# Nanobody variants against an Ancylobacter carrier domain

Target, the carrier domain-containing protein from Ancylobacter: MLPTHTAVTEWMLQYIASTLELDRSAVALDARFDSYGLDSLEVAVMVGLLEDEFSLEMMEEEKQAVPSIEGIVVALVNGGKVQEG

Starting design, a nanobody (VHH) numbered sequentially along the chain: QVQLVESGGGVVQTGDSLMLSCTVSGHISSDSSMGWFRQTPRKQREFVAAISPKRGLEIYGNSVKGRFTVSRDNAKNMVYLRMNSLKPEDTAVYFCAVDGGDLDPTSGWSELAYWGQGTQVTVSS

The two are predicted to dock like this:
Amino acid sequence: MLPTHTAVTEWMLQYIASTLELDRSAVALDARFDSYGLDSLEVAVMVGLLEDEFSLEMMEEEKQAVPSIEGIVVALVNGGKVQEG
Amino acid sequence: QVQLVESGGGVVQTGDSLMLSCTVSGHISSDSSMGWFRQTPRKQREFVAAISPKRGLEIYGNSVKGRFTVSRDNAKNMVYLRMNSLKPEDTAVYFCAVDGGDLDPTSGWSELAYWGQGTQVTVSS
Repeated sequence: MLPTHTAVTEWMLQYIASTLELDRSAVALDARFDSYGLDSLEVAVMVGLLEDEFSLEMMEEEKQAVPSIEGIVVALVNGGKVQEG
Repeated sequence: QVQLVESGGGVVQTGDSLMLSCTVSGHISSDSSMGWFRQTPRKQREFVAAISPKRGLEIYGNSVKGRFTVSRDNAKNMVYLRMNSLKPEDTAVYFCAVDGGDLDPTSGWSELAYWGQGTQVTVSS
């Protein structure tokens, strides 16, 4: 069964808030990861953990996503790996 | 410019241990994240382990937790991956990576780290 849009979004939001020690309200879904201080390798690590959590394998096209929560989730929905909803 | 060279790969038996090293040339911040990924011909690159000095964290992929240890030696500008209890499923090319700087708005997120050329690890059953 595919994970939902909401589950994946919520996971990344909680991961980022926890990692950066921010309130959840400080993590905008459409903001670029670097705008709140994640470096490029930290993003790659988070995506790797996301793949583990939801048993996903991102393909090259999905790896071209805009580097934001919304960008990654939309790419995964478009790639048929995440349900709309 | 930063360059990374992995070493320590080889052919080993199931249950063996192996230590990979990554030498980083050029300047990187002592706070930069560094990590290990691996790839087989049939799968996309898989996260293995990372160390983040600024977060005080060591992070492991589910398939390697409890068996692999990542560490960093800032004085030697090196990162290590100690791999214990190796399984045939661990057979892969292992790549070292370090934070490569700013995310470019026109590029995807996955292309911005500095990557080494990789070292082959083969675990015989």

All structures and binding effects on this page were computed; none was measured in an experiment.

## R55Y/D99Y

The R55Y/D99Y variant ranked far lower than the reference, here the starting design, which stayed in place. In the reference, Arg55 in CDR2 formed a salt bridge with target Glu42, and its side chain hydrogen-bonded to the backbone of target Gly37. Asp99 in CDR3 hydrogen-bonded to target Ser40, through both its side chain and its backbone, despite sitting near the like-charged target Asp39. The variant's modelled pose was too uncertain for the new contacts to be read. Tyr cannot replace the positive charge of Arg, which may have contributed, but the two substitutions were not separated.

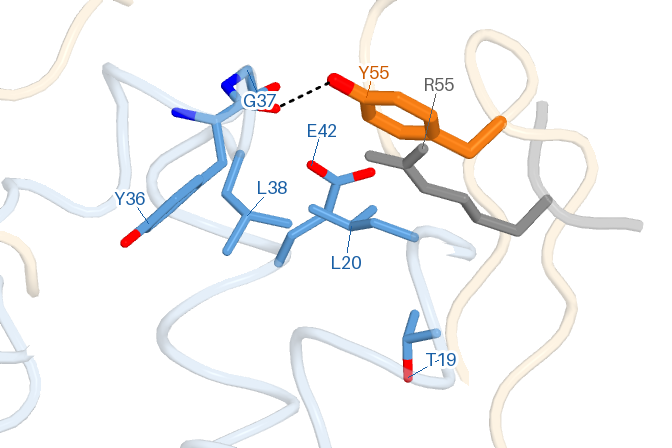
Close-up of R55Y, with the old side chain in gray, the new one in orange and target residues, including Leu20, Gly37 and Glu42, in blue. Here and below, any dashes link polar atoms that lie close in one sampled model; a bond that most other predictions lack is treated as absent in the text.

## E58I

For E58I, the predicted effect was neutral, and the reference did not change. Glu58 lies in CDR2 but had no steady contact with the target, and neither did Ile58. The model showed binder Leu112 newly packed against target Ser40, without a visible gain in rank. Exchanging a charged side chain for a greasy one probably mattered little because this position does not reach the target.

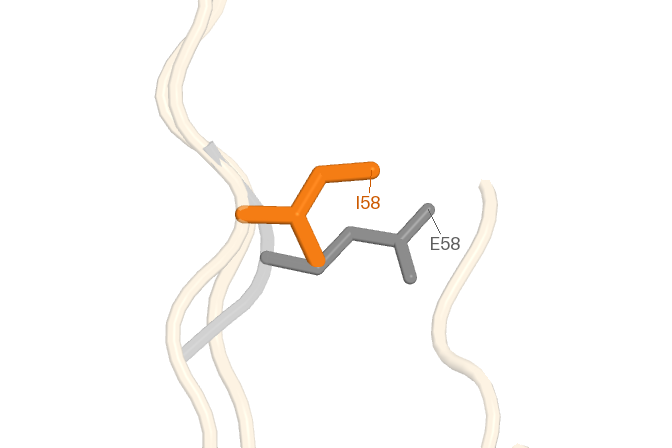
Close-up of E58I, where no target residue is close enough to be drawn.

## R55S/D99N

Predicted affinity was lower for R55S/D99N, so the reference was kept. Ser55 made no steady target contact, and both the salt bridge to target Glu42 and the hydrogen bond to the Gly37 backbone were gone. Asn99, by contrast, still packed on target Asp39 and kept the hydrogen bonds to Ser40. The short, uncharged Ser could not replace what Arg55 had supplied, which is a plausible reason for the drop. A contribution from D99N cannot be excluded, since the substitutions came together.

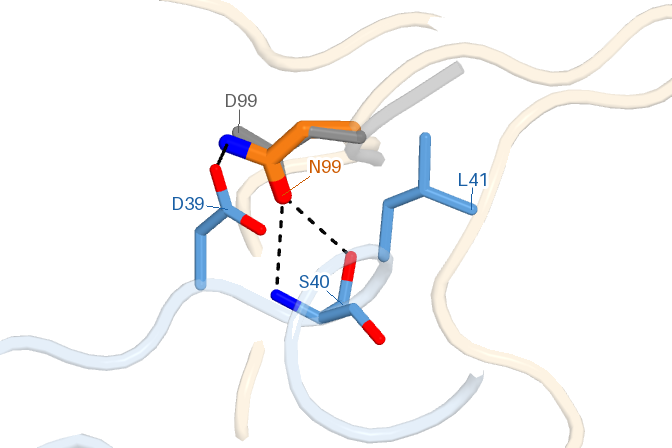
Close-up of D99N, with target residues Asp39, Ser40 and Leu41.

## K54R

K54R ranked level with the reference, which was retained. Lys54 in CDR2 had formed salt bridges with target Asp39 and Glu42. Arg54 lost both in the model, but its side chain hydrogen-bonded to the backbone of target Gly37. Elsewhere, the side chain of binder Trp109 gained a hydrogen bond to the Lys63 backbone, and Leu112 packed on Ser40. Both Lys and Arg carry a positive charge, suited to this acidic patch, which may be why the exchange was tolerated.

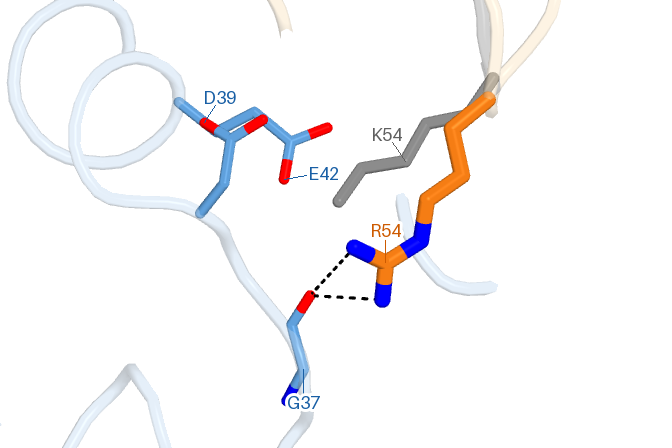
Close-up of K54R, with target residues Gly37, Asp39 and Glu42.

## R55M/I59N

The R55M/I59N variant had a negative predicted effect, and the reference stood. Met55 packed on target Thr19, Leu20, Leu38 and Glu42, but gave up the salt bridge and the hydrogen bond made by Arg55. At the other CDR2 position, Asn59 still packed on target Val45 and Leu49, as Ile59 had. Ser33 gained hydrogen bonds to Asp39 and Glu42, while Trp109 no longer packed on Met58. Hydrophobic packing at 55 apparently did not make up for the lost charge, although placing polar Asn against Val45 and Leu49 may also have cost something.

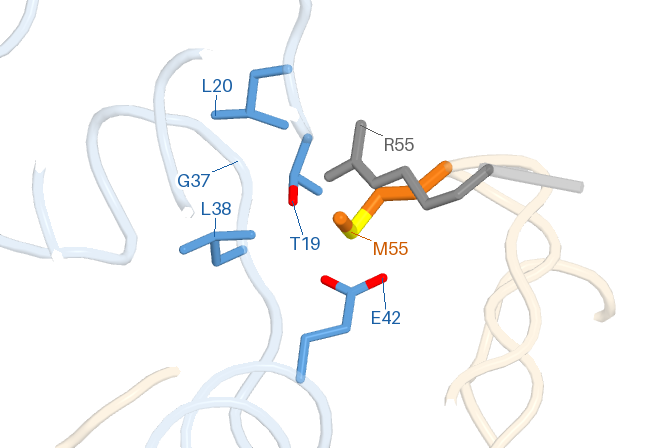
Close-up of R55M, with target residues Thr19, Leu20, Gly37, Leu38 and Glu42.

## S33K/G100Y

S33K/G100Y ranked far worse, leaving the reference unchanged. Ser33 in CDR1 had hydrogen-bonded to target Asp39 and packed on Leu41. Gly100 in CDR3 had used its backbone to hydrogen-bond to Ser40. No reliable contacts could be assigned to Lys33 or Tyr100. Both new side chains are much larger than the old ones, so crowding is a possible cause, but the result does not show which substitution was responsible.

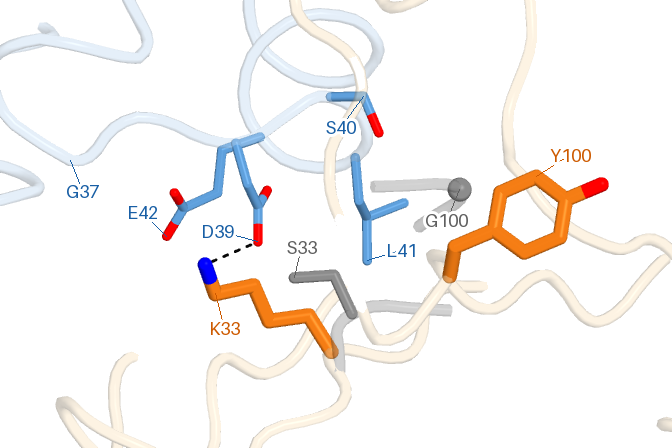
Close-up of S33K and G100Y, with target residues Asp39, Ser40, Leu41 and Glu42 among those drawn.

## D99I/G108N

Predicted affinity was far lower for D99I/G108N, and the reference was not replaced. Both positions are in CDR3. Asp99 supplied the polar contacts to target Ser40, whereas Gly108 only grazed Lys63, Gln64 and Ala65. The new pose was again poorly defined, so its contacts are unknown. Ile has no polar side-chain group with which to replace the hydrogen bond from Asp99, which offers a likely but unproven explanation. Any effect of Asn108 was not isolated.

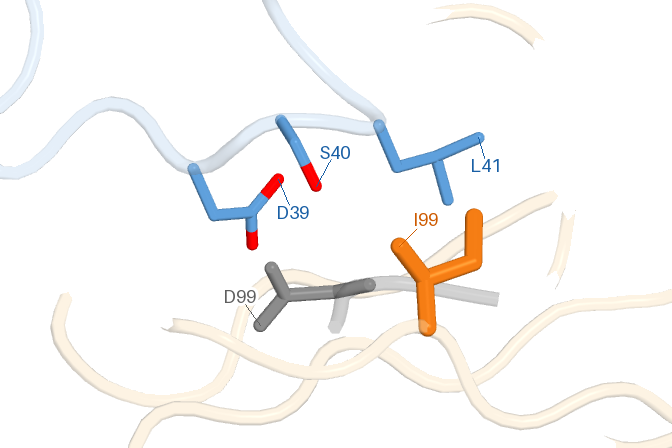
Close-up of D99I, with target residues Asp39, Ser40 and Leu41.

## S33Y/D99S

The S33Y/D99S variant ranked far below the reference, which remained the basis for comparison. It altered two neighbouring parts of the interface: Ser33, which touched target Asp39 and Leu41, and Asp99, which touched Asp39 and Ser40. The model gave no dependable placement for Tyr33 or Ser99. The bulk of Tyr at a site occupied by small Ser may have been a problem, but the loss of Asp99 could equally have contributed.

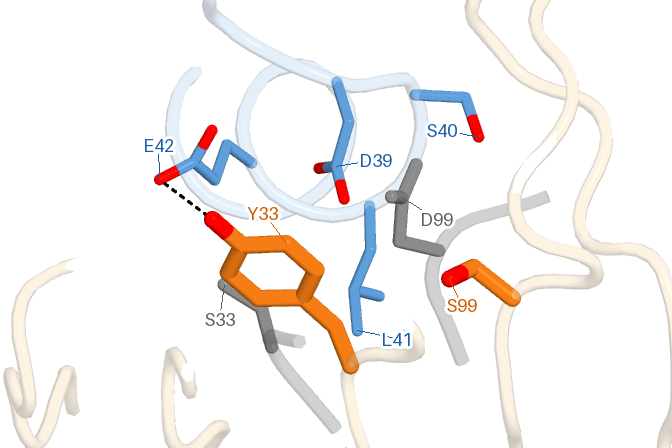
Close-up of S33Y and D99S, with target residues Asp39, Ser40, Leu41 and Glu42.

## S52I/E111D

S52I/E111D ranked better than the reference and was carried forward as the new one. In CDR2, Ser52 had only grazed target Glu42, while Ile52 packed against it. In CDR3, Glu111 had sat near target Glu60, an unfavourable pairing of like charges; the shorter Asp111 made no steady contact. The model also showed Arg55 packing on Glu42, Leu112 packing on Ser40, and a backbone-to-backbone hydrogen bond between Trp109 and Lys63. Added contact from Ile52 and eased repulsion at 111 are both reasonable explanations, but the gain belongs to the pair.

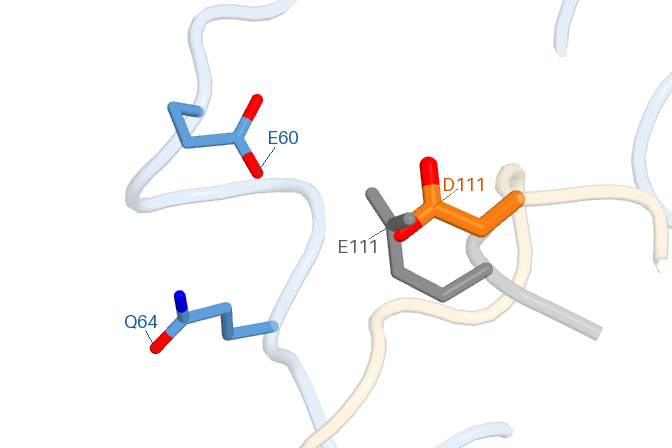
Close-up of E111D, with target residues Glu60 and Gln64.

## S110M/L112M

Against the updated reference, S110M/L112M made no clear difference in rank and was not carried forward. Both residues are in CDR3. Ser110 had packed on target Lys63; Met110 kept that contact and added Ala44. Leu112 had packed on Ser40 and Leu41, while Met112 packed on Ser40 and hydrogen-bonded to it through its backbone. Met is hydrophobic like Leu, which may explain why position 112 accepted it, but the contacts do not show why the extra reach at 110 brought no gain.

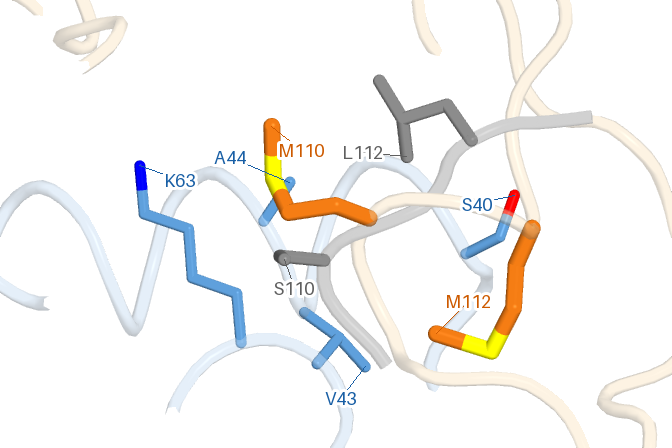
Close-up of L112M and S110M, with the old binder laid onto the new pose and target residues Ser40, Val43, Ala44 and Lys63.

## A97S/D99W

The predicted effect of A97S/D99W was negative, and the reference held. Position 97, in CDR3, only grazed target Leu41 before and after. Trp99 packed on Asp39 and Ser40 but lost both hydrogen bonds that Asp99 had made to Ser40. The backbone hydrogen bond between Trp109 and Lys63 also disappeared. A large aromatic ring seems a poor substitute for the small, polar Asp here, though A97S was part of the same variant.

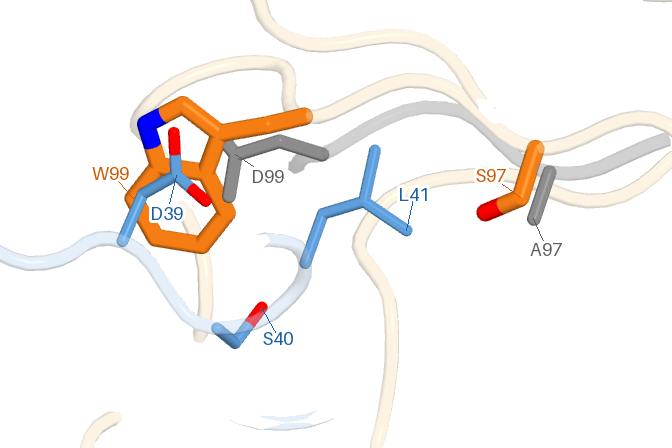
Close-up of D99W and A97S, with target residues Asp39, Ser40 and Leu41.

## G108N/S110T

G108N/S110T ranked about equal to the reference, which was kept. Asn108 lay at the edge of the interface, close to target Glu60, Lys63 and Gln64 without firm contact. Thr110 packed on Lys63 just as Ser110 had. Trp109 exchanged its backbone hydrogen bond with Lys63 for one from its side chain to the Ala65 backbone. Thr is only slightly larger than Ser and also carries a hydroxyl, consistent with a neutral result at 110.

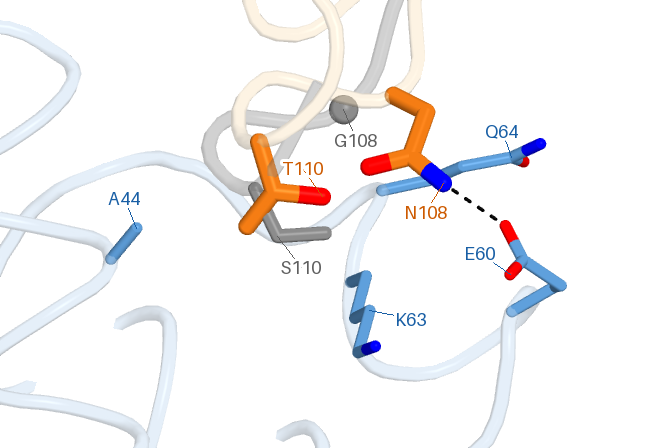
Close-up of G108N and S110T, with target residues Ala44, Glu60, Lys63 and Gln64.

## S33D/L112E

For S33D/L112E, predicted affinity was essentially unchanged, so the reference stayed. Asp33 still packed on target Leu41, but it replaced a hydrogen bond to Asp39 with like charge near Asp39 and Glu42. Glu112 merely grazed Ser40, losing the packing of Leu112 on Ser40 and Leu41. The Trp109–Lys63 backbone hydrogen bond was lost too. These changes would lead one to expect a poorer rank, and the contacts do not explain why none was predicted.

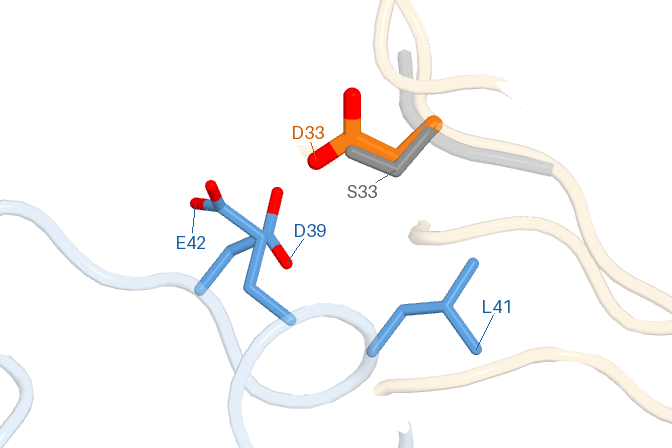
Close-up of S33D, with target residues Asp39, Leu41 and Glu42.

## R55K/S110L

R55K/S110L ranked lower, and the reference was unaffected. Lys55 preserved the salt bridge with target Glu42 and packed on Thr19, but the side-chain hydrogen bond to the Gly37 backbone was missing. Leu110 packed on Ala44 and Lys63, and Trp109 lost its backbone hydrogen bond with Lys63. Positive charge alone may therefore not fully replace Arg at 55, although S110L could have accounted for some of the decline.

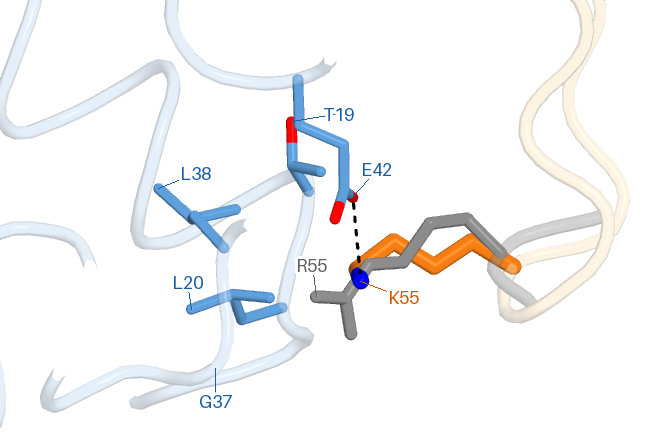
Close-up of R55K, with target residues Thr19, Leu20, Gly37, Leu38 and Glu42.

## S33H

S33H, tested alone, had a negative predicted effect and did not displace the reference. His33 kept the hydrogen bond to target Asp39 and the packing on Leu41, and it added packing on Glu42. However, Lys54 lost its salt bridges with Asp39 and Glu42, and Arg55 no longer packed on Glu42. The larger His ring probably disturbed these neighbouring contacts, outweighing what it added.

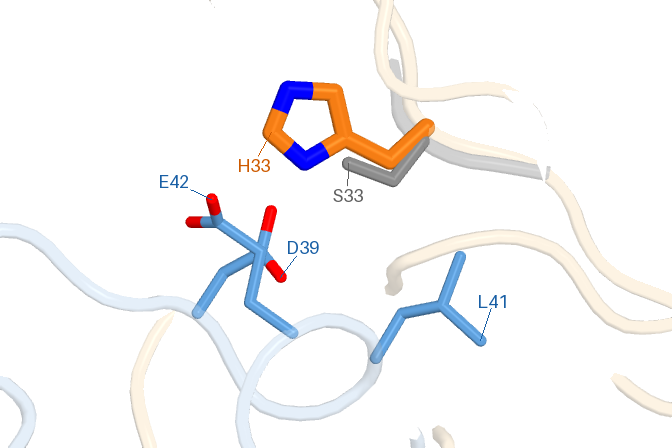
Close-up of S33H, with target residues Asp39, Leu41 and Glu42.

## R55Y/L103F

The R55Y/L103F variant ranked worse than the reference, which was retained. Tyr55 packed on target Thr19 and Leu20, without the salt bridge to Glu42 or the hydrogen bond to the Gly37 backbone. In CDR3, Leu103 had packed on Phe33, Asp34, Ser40, Val43 and Pro67 and hydrogen-bonded to Arg32 through its backbone. Phe103 kept only the packing on Asp34 and Ser40, while binder Pro105 newly packed on Arg32. Lost charge at 55 and reduced packing at 103 both fit the decline, and their shares are unknown.

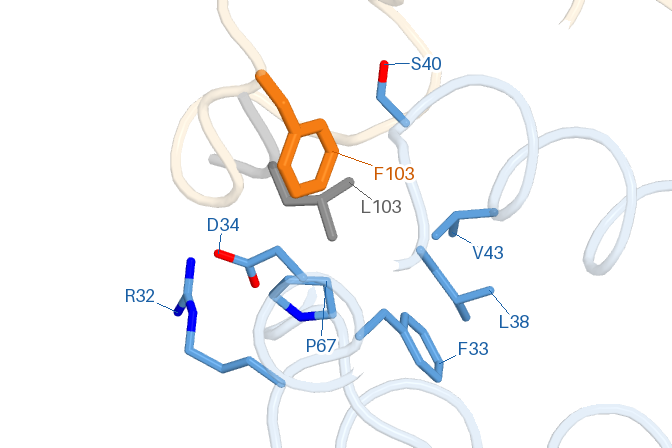
Close-up of L103F, with target residues Arg32, Phe33, Asp34, Ser40, Val43 and Pro67 among those drawn.

## G35F/K54G

G35F/K54G ranked far lower, so the reference carried on. Gly35 in CDR1 only grazed target Leu41, while Lys54 formed salt bridges with Asp39 and Glu42. The variant's pose was not settled enough to describe any replacement contacts. Gly54 has no charged side chain to answer the acidic patch, and Phe35 adds considerable bulk, so either substitution could have done harm.

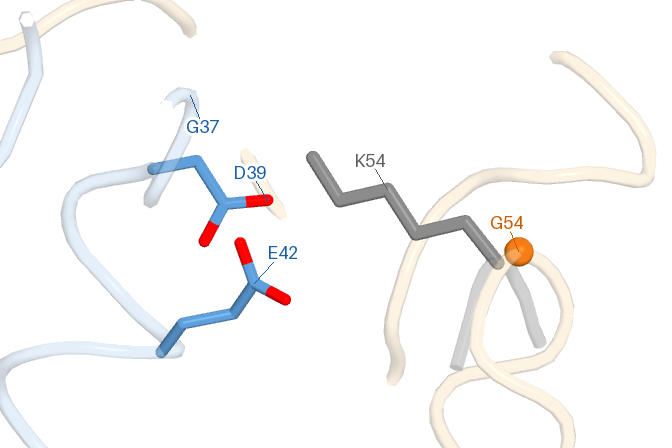
Close-up of K54G, with target residues Gly37, Asp39 and Glu42.

## G100V

G100V, a single substitution in CDR3, left the predicted rank about the same, and the reference was kept. Gly100 had only grazed target Ser40, while the backbone of Val100 formed a hydrogen bond to it. Trp109 lost its packing on Met58. The modest size of Val was evidently tolerated in the model, but the new hydrogen bond brought no visible advantage.

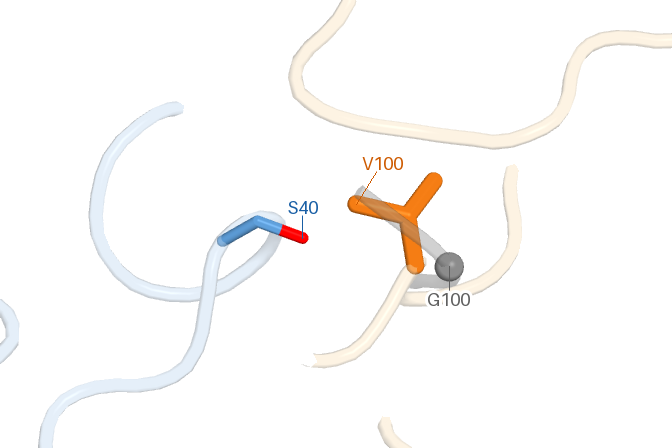
Close-up of G100V, with target residue Ser40.

## A113I

A113I ranked higher than the reference and took its place. Ala113, late in CDR3, had made no steady target contact; Ile113 packed on target Ser40 and Leu41. Arg55 also gained packing on Thr19, though it no longer packed on Glu42. Trp109 lost its packing on Met58 and its backbone hydrogen bond with Lys63. As the only substitution, A113I accounts for the predicted gain, most plausibly because the larger hydrophobic side chain reached Leu41.

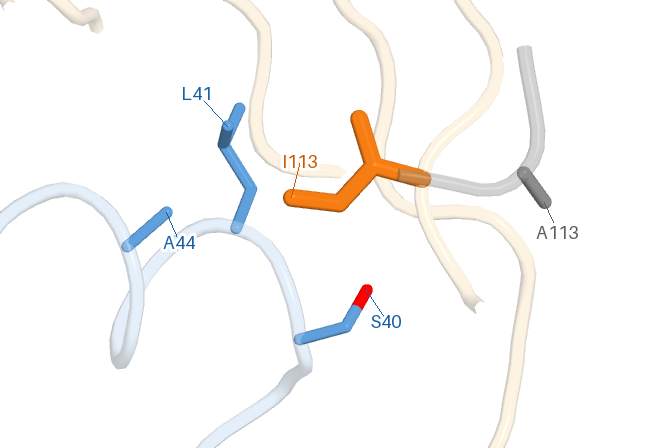
Close-up of A113I, with target residues Ser40, Leu41 and Ala44.

## Final design

The best design overall carried S52I, E111D and A113I, and ranked far better than the starting design. Its modelled interface was confident.

Final design: QVQLVESGGGVVQTGDSLMLSCTVSGHISSDSSMGWFRQTPRKQREFVAAIIPKRGLEIYGNSVKGRFTVSRDNAKNMVYLRMNSLKPEDTAVYFCAVDGGDLDPTSGWSDLIYWGQGTQVTVSS

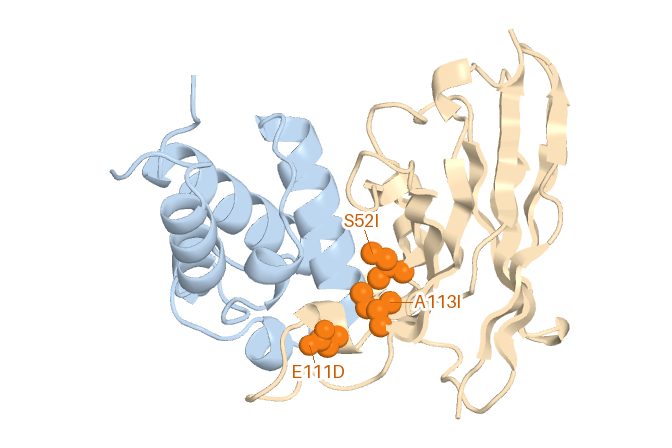
The whole final complex, with the target in pale blue, the binder in pale orange and the side chains that differ from the start as orange spheres.

## What this target wants from a binder

The predictions favor a positive side chain at 54, facing target Asp39 and Glu42: Arg was tolerated, while Gly fared badly alongside G35F. They also favor Arg at 55, which combines a salt bridge to Glu42 with a hydrogen bond to the Gly37 backbone. Tyr, Ser, Met and Lys all appeared in lower-ranked variants, but always with a second substitution.

At 99, the safest choice is the original Asp, compact and able to hydrogen-bond to Ser40. Its replacements all came in lower-ranked pairs, so the cost of each remains uncertain. Position 33 appears to favor a small side chain: His alone ranked lower, Lys and Tyr failed in pairs, and Asp was tolerated with L112E.

Hydrophobic contact helps where there is room for it. Ile113 against Ser40 and Leu41 is the clearest case, while Ile52 against Glu42 is supported only together with Asp111. Leu103 and Trp109 supply further hydrophobic packing in the final model; Trp109 was never substituted, and L103F was tested only with R55Y. Extra bulk is not a general remedy, as S110M/L112M brought no gain. Position 58 offers little leverage, and Val at 100 was neutral.

The predictions therefore favor keeping Lys54, Arg55 and Asp99, keeping 33 small, and adding hydrophobic side chains only where they gain contact without disturbing those neighbours.